An arginine, with its long, positively charged side chain, sat next to a tryptophan in a helix at the binding site of the target, a rhodanese domain-containing protein from Pseudomonadota. The binder was a nanobody, numbered here sequentially along its chain. All structures and effects described came from a prediction model and may not reflect real binding.

Target sequence: MNRITSCELMEWQTAGRSFTLLDVRREAVRAADAAVIADAHWLDPESVLRWKDSVPRDRPVVLYCAHGHEISQGIAATLEAMGLDARYLVDGFSGWRDAGRPTQGL

Starting nanobody: QVQLVESGGGLVQAGDSLRLSCAASGRTFSRDSMGWFRQALGKEREFVAVILLIFGSTYYTDSVKGRFTISRDNAKNTVYLQMNSLKPEDTAVYYCARGSNLNLKELTEESEYDYWGQGTQVTVSS

The two are predicted to dock like this:
């Protein structure tokens, strides 16, 4: 299962690389944080079976949850088993924010 | 309150092309799906194509694959259906519809769509 650091993700965004960014925090956690990473699309982690087949296969997908633990890693493993280049963000949204990386409001 | 307005229909000859537009007004979300359905005279309304606004992913009924292309312009809140190599059997009223499901294969069902346009007539003469 591939991972990506907040530094690497920032480099991808700055370079304008083509990738899909998915915010898979539970809805209440996302609302409590009240912030997102730019260009992230929120998808409900409880509904992964309804959306997993629709994730584009022609570019990497990066997933983040709150801390980079079981939710984002589990979904990344599921997508990787389907043949996607799926990576989870190390330390999740909390690590991104703690590193001083830019966020956007909800 | 979402309103969908189709345009671009008309009378054409077999082999011609047409481009349909579906302009959405009101609140739209990136997680929305937008579909095209069609209803020929005396027949049930049937699925044609769908696009997921979040990903740009598409799905088509078999009879239009390779001939029709669904696309989006998020800045204009508009979805397009480019119809090439038209056949008389493509004659129908074409409806634009909006739903929130992200499963492309489930989106072939009318019940997955909450909002519908009034339709635009496409007539293909032999």
């Amino acid at each position: 299962m591939n991972r990506i650091t907040s530094c690497e993700l920032m480099e991808w965004q700055t370079a304008g690389r083509s990738f899909t960014l998915l915010d898979v925090r539970r809805e209440a956690v996302r609302a409590a944080d009240a912030a997102v990473i730019a260009d992230a699309h929120w998808l409900d982690p409880e509904s992964v079976l309804r959306w997993k087949d629709s994730v584009p296969r022609d570019r990497p997908v990066v997933l983040y949850c709150a801390h980079g633990h079981e939710i984002s890693q589990g979904i990344a493993a599921t997508l990787e088993a389907m043949g996607l280049d799926a990576r989870y963000l190390v330390d999740g949204f909390s690590g991104w924010r703690d590193a001083g990386r830019p966020t956007q409001g909800l | 309150q979402v309103q969908l307005v189709e345009s671009g229909g008309g009378l054409v000859q077999a082999g011609d092309s047409l481009r349909l537009s579906c302009a959405a007004s009101g609140r739209t979300f990136s997680r929305d799906s937008m579909g095209w359905f069609r209803q020929a005279l005396g027949k049930e309304r049937e699925f044609v194509a769908v696009i997921l606004l979040i990903f740009g992913s598409t799905y088509y009924t078999d009879s239009v694959k390779g001939r029709f292309t669904i696309s989006r312009d998020n800045a204009k809140n508009t979805v397009y259906l480019q119809m090439n190599s038209l056949k008389p059997e493509d004659t129908a009223v074409y409806y634009c519809a909006r739903g929130s499901n992200l499963n492309l294969k489930e989106l072939t069902e009318e019940s997955e769509y909450d909002y519908w346009g009034q339709g635009t007539q496409v007539t293909v003469s032999s």

Initially, the binder's Arg31 in CDR1 lay against target Trp42. In CDR2, Ile54 met target His41 and Leu43, while Phe55 covered a patch formed by Thr20, Leu22, Ser54, Val55 and Pro56. In CDR3, Asn101 hydrogen-bonded to target Arg50, and Leu102 touched Trp51 and made a backbone hydrogen bond to Ser54. Each mutant of the binder was compared with the running best.

Phe55 to Trp, within the binding region, was predicted to favor binding and was carried forward. The larger ring traded target Val55 for His41 and hydrogen-bonded to Ser54, which phenylalanine's side chain cannot do. The binder's Leu102 shifted its backbone bond from Ser54 to Arg50.

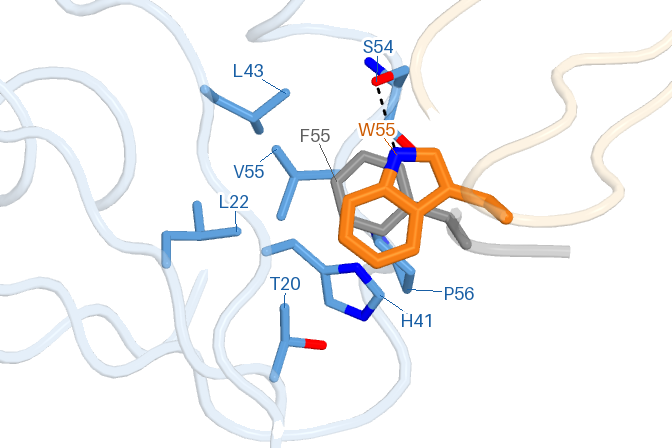
Phe55 to Trp among target Thr20, Leu22, His41 and Ser54, with the old side chain gray, the new one orange and target residues blue. Only one of the repeated predictions is pictured each time, with dashes for its possible hydrogen bonds; some don't hold up in repeat predictions, and the text doesn't count them.

The model suggested that Asn101 to Glu with Asn103 to Ile greatly hindered recognition. Both asparagines had contacted target Arg50, Asn103 through the backbone. The mutant could not be placed reliably, despite the acid introduced near that arginine.

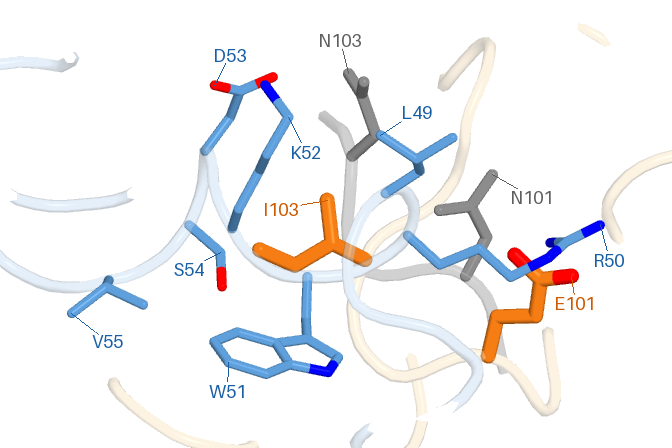
Asn101 to Glu and Asn103 to Ile, laid onto the earlier pose near target Arg50 and Trp51.

Applied to the running best, Trp55 to Phe with Asn101 to Ser was expected to disfavor binding. The ring's hydrogen bonds to target Ser54 disappeared, and the shorter serine hardly reached Arg50. The binder's Glu106 gained a salt bridge to Arg50, but Leu102 and Asn103 lost their backbone bonds to it.

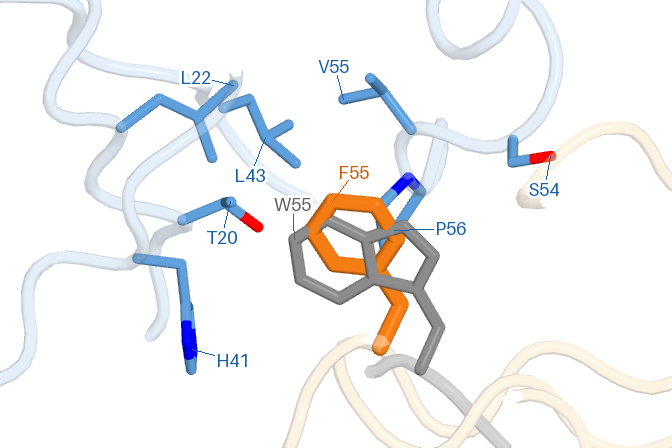
Trp55 to Phe beside target Thr20, Leu22, Ser54 and Pro56.

The computed effect of Leu102 to Ser with Asn103 to Gly was a large reduction in binding. No dependable pose emerged. Removing the leucine from target Trp51, or loosening a backbone that had bonded to Arg50, could each have contributed.

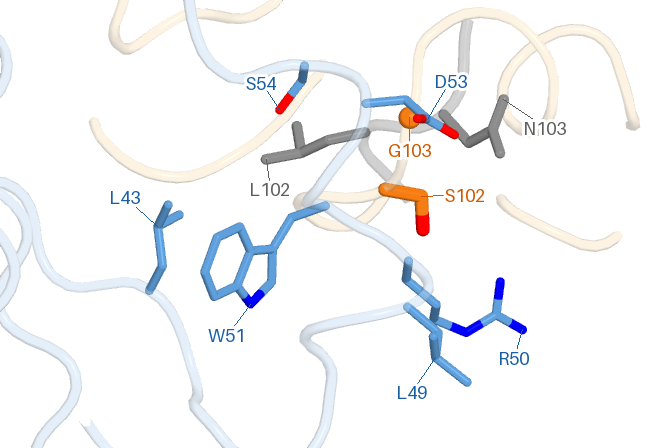
Leu102 to Ser and Asn103 to Gly near target Arg50 and Trp51.

The mutant combining Phe29 to Ser and Ser57 to Asn was predicted to bind better and became the running best. Position 29 in CDR1 made no stable contact before or after. In CDR2, Ser57 had only grazed target Ser54, whereas the longer asparagine lay against it and hydrogen-bonded to its backbone. The binder's Trp55 lost its bonds to Ser54, Leu102 regained one, and Glu106 paired with Arg50. Neither edit was tested alone.

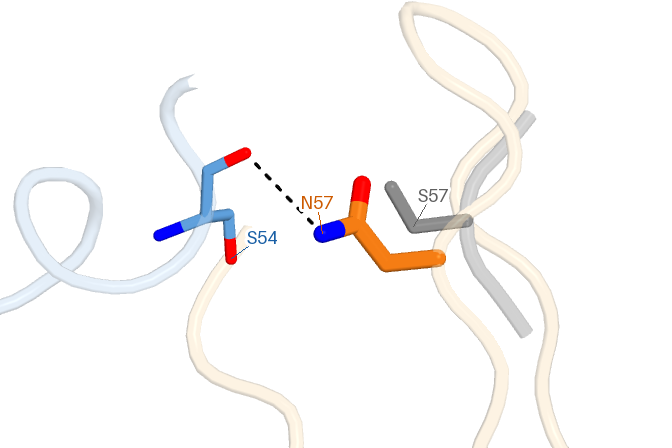
Ser57 to Asn beside target Ser54.

Checked in silico, Arg31 to Asn with Asn101 to Val looked like a downgrade. The shorter Asn31 only brushed target Trp42, against which the arginine had rested, and valine lost touch with Arg50. The binder's Asn57 and Leu102 also lost their hydrogen bonds to Ser54.

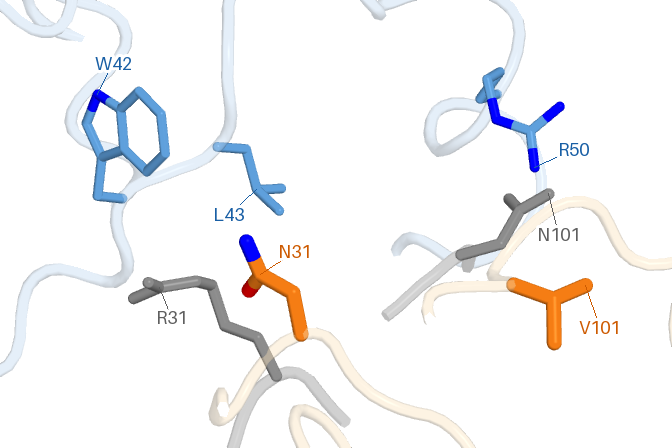
Arg31 to Asn and Asn101 to Val near target Trp42, Leu43 and Arg50.

Trp55 to Phe alone had a neutral predicted influence on binding, and tryptophan was retained. Phenylalanine covered much the same patch, exchanging target Leu22 for His41. With tryptophan no longer hydrogen-bonded to Ser54, either aromatic ring apparently sufficed.

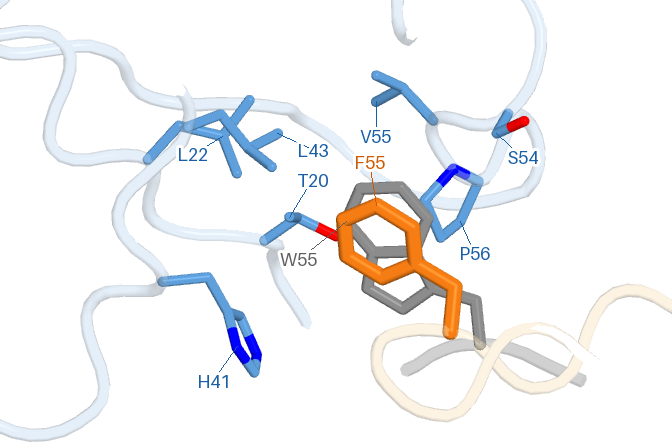
Trp55 to Phe among target Leu22, His41, Leu43 and Val55.

The model suggested that Asn101 to Ser with Leu102 to Val strongly hindered recognition. Valine kept the contact with target Trp51 and added Leu43, but serine scarcely met Arg50. The binder's Glu112 also lost a salt bridge to Arg50, so CDR3 may have settled less well around the arginine.

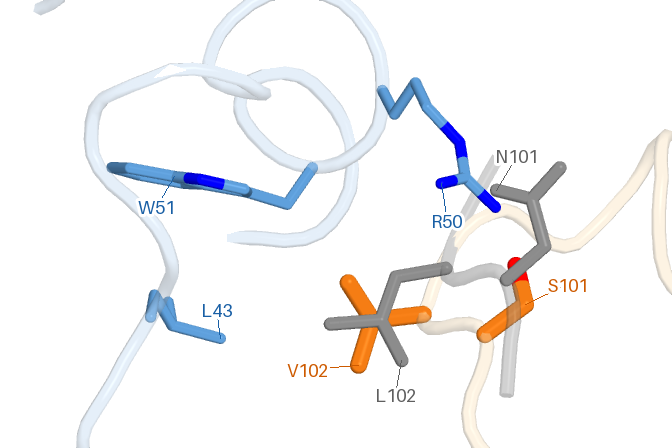
Asn101 to Ser and Leu102 to Val near target Leu43, Arg50 and Trp51.

Leu52 to Asp with Glu112 to Gln was expected to disfavor binding strongly. Position 52 in CDR2 remained at the fringe of target Ser54. Neutral glutamine could not maintain the salt bridge to Arg50, and the bridge from the binder's Glu106 vanished too. Lost charge pairing was plausibly involved, although the new aspartate may also have been costly.

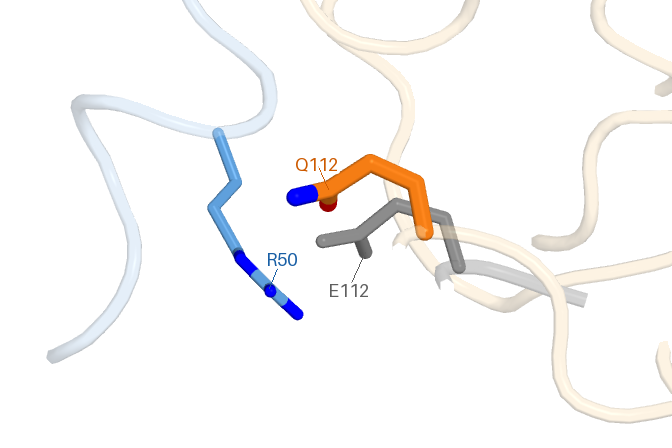
Glu112 to Gln beside target Arg50.

The modelled effect of Asn101 to Gly was a reduction in binding. Asparagine had rested against target Arg50, and glycine, lacking a side chain, made no lasting contact.

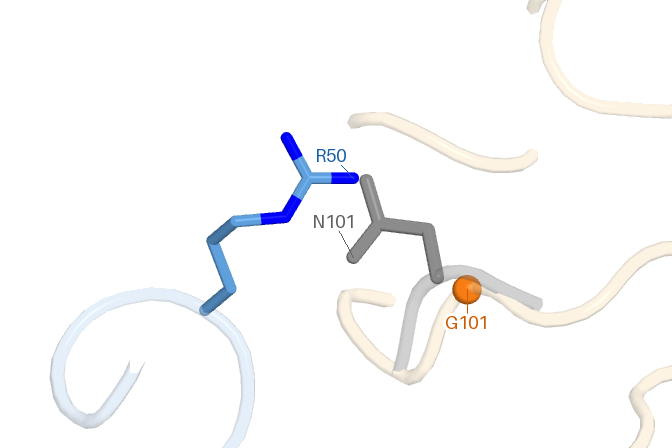
Asn101 to Gly beside target Arg50.

The mutant carrying Leu52 to Ile and Asn103 to Gly was predicted to bind far worse, and its placement was uncertain. Leu52 had only skimmed target Ser54, while Asn103 had lain against Arg50 and shared a backbone bond with it. Glycine may have left CDR3 too flexible, but its effect was not isolated.

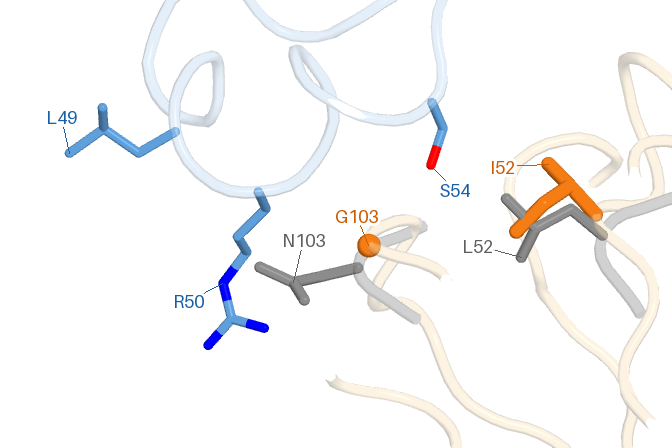
Leu52 to Ile and Asn103 to Gly near target Arg50 and Ser54.

In silico, Leu52 to Phe with Glu106 to Leu looked like a severe downgrade. The model found no trustworthy arrangement. The edits added bulk near target Ser54 and removed an acid that had paired with Arg50, and either could have been responsible.

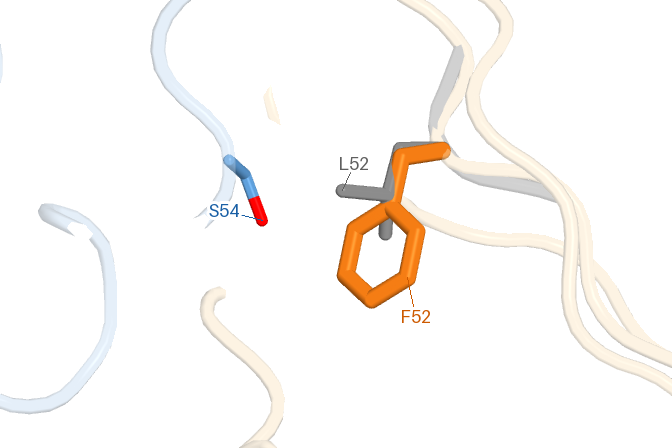
Leu52 to Phe, laid onto the earlier pose beside target Ser54.

Leu102 to Phe was predicted to disfavor binding strongly. The ring kept the contact with target Trp51 and added Leu43, while the backbone bond to Ser54 persisted. These contacts did not explain the decline.

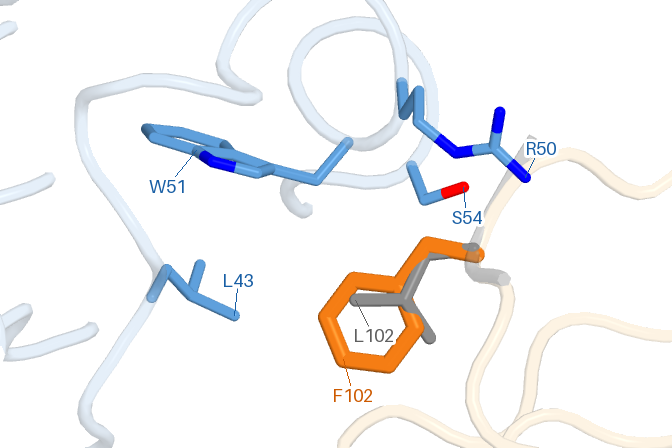
Leu102 to Phe among target Leu43, Arg50, Trp51 and Ser54.

The model suggested that Arg31 to Gln with Leu102 to Met greatly hindered recognition. Glutamine stayed against target Trp42 and added hydrogen bonds to its backbone and to Arg50. Methionine still met Trp51, but the bonds from binder positions 102 and 57 to Ser54 were lost, perhaps outweighing those gains.

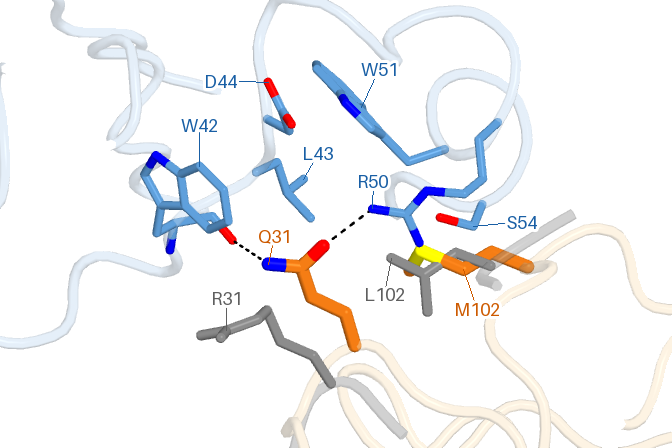
Arg31 to Gln and Leu102 to Met near target Trp42, Arg50, Trp51 and Ser54.

Applied to the running best, Asn101 to Tyr was expected to disfavor binding heavily. Tyrosine lay against target Arg50 as asparagine had, leaving no obvious cause among the contacts.

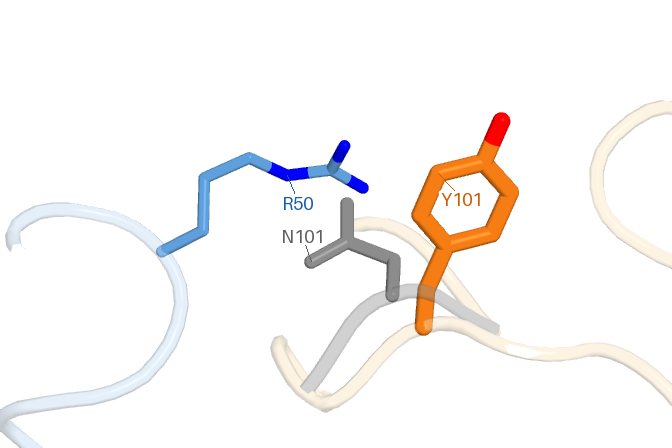
Asn101 to Tyr beside target Arg50.

The computed effect of Trp55 to Phe with Leu107 to Gly was an improvement, and both edits were kept. Phenylalanine held tryptophan's contacts and added target His41. Position 107 made no stable contact in either form, yet CDR3 rearranged: Ser100 formed a backbone bond to target Arg50 and Leu102 leaned against it, while Asn101 and Asn103 loosened their hold. Because Trp55 to Phe alone had been neutral, the glycine probably contributed, perhaps by letting the loop resettle.

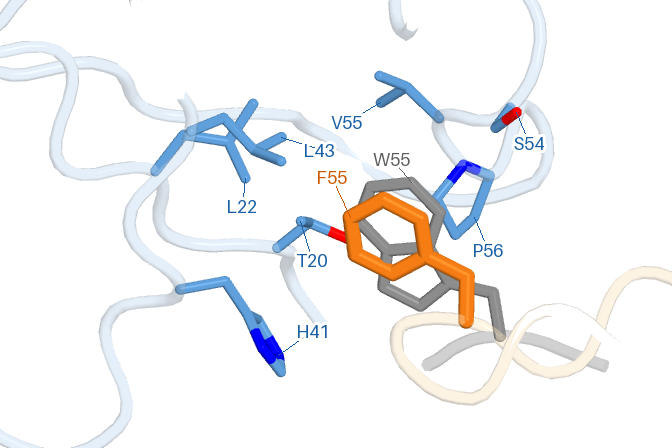
Trp55 to Phe among target Thr20, Leu22, His41, Leu43 and Pro56.

The Glu106 to Gln mutant was predicted to bind worse. Glutamine, similar in size but uncharged, replaced the salt bridge to target Arg50 with a glancing contact, and the binder's Leu102 also drew away from the arginine. This pointed to a role for the charge itself.

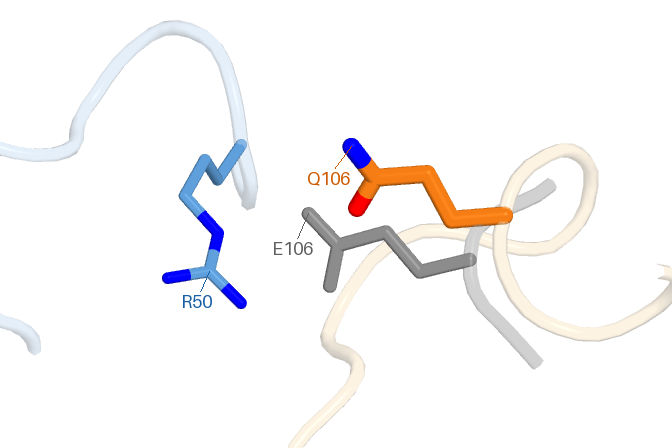
Glu106 to Gln beside target Arg50.

Checked in silico, Asn57 to Leu with Glu106 to Asp looked like a major downgrade. No credible pose was obtained. Leucine's side chain could not reproduce asparagine's hydrogen bond to the target's Ser54 backbone, and aspartate, though still acidic, may have been too short to reach Arg50.

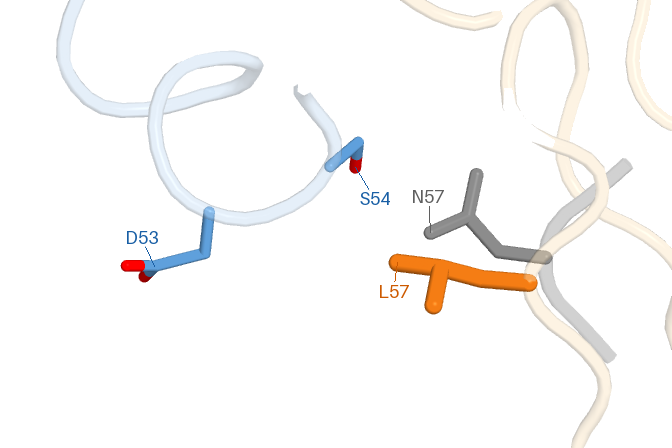
Asn57 to Leu, laid onto the earlier pose near target Asp53 and Ser54.

Asn101 to Tyr with Leu102 to Ile was predicted to disfavor binding. Tyrosine lay against target Arg50 and made a backbone bond to it, where asparagine had been marginal. Position 102, however, lost both Trp51 and its bond to Ser54, which may have cost more.

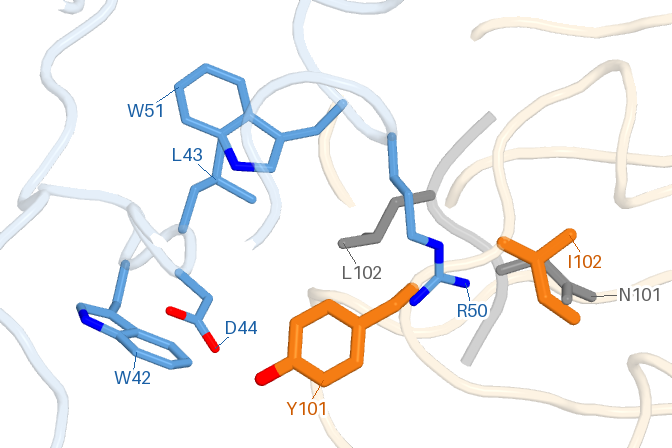
Asn101 to Tyr and Leu102 to Ile near target Arg50 and Trp51.

The best design overall therefore carried Phe29 to Ser, Ser57 to Asn and Leu107 to Gly, with position 55 back at phenylalanine. Its interface was modelled with confidence, and it was predicted to bind far better than the starting nanobody.

Final nanobody: QVQLVESGGGLVQAGDSLRLSCAASGRTSSRDSMGWFRQALGKEREFVAVILLIFGNTYYTDSVKGRFTISRDNAKNTVYLQMNSLKPEDTAVYYCARGSNLNLKEGTEESEYDYWGQGTQVTVSS

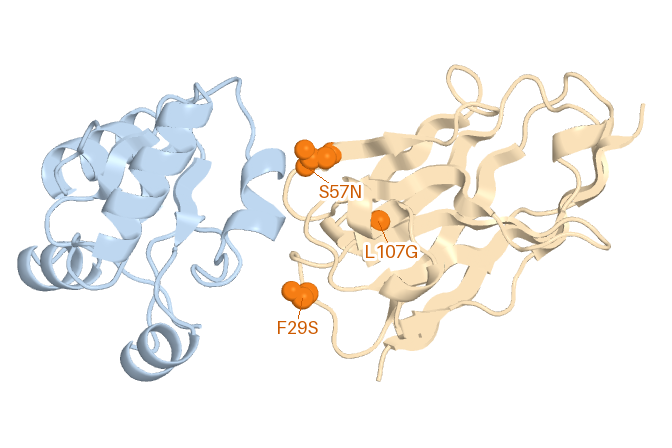
The final complex, with the target pale blue, the binder pale orange and side chains differing from the start as orange spheres.

The predictions favored an aromatic ring at binder position 55, over the largely nonpolar target patch around Thr20, Leu22, Leu43, Val55 and Pro56. Ile54 and Arg31 covered the adjoining target loop from His41 to Leu43. At target Ser54, the better designs offered hydrogen bonds from Asn57 and the Leu102 backbone. Target Trp51 was best served by leucine at 102, and Arg50 by a negatively charged glutamate at 106, with further hydrogen bonds from Ser100 and Asn103. Glycine at 107 accompanied a gain without itself contacting the target.

The predictions argued against neutralizing Glu106, enlarging Leu102 to phenylalanine, or replacing Asn101 with glycine or tyrosine. Changes at binder positions 31, 52, 103 and 112 also fared poorly, though they were only tested in pairs. Extra contacts alone did not ensure better predicted binding.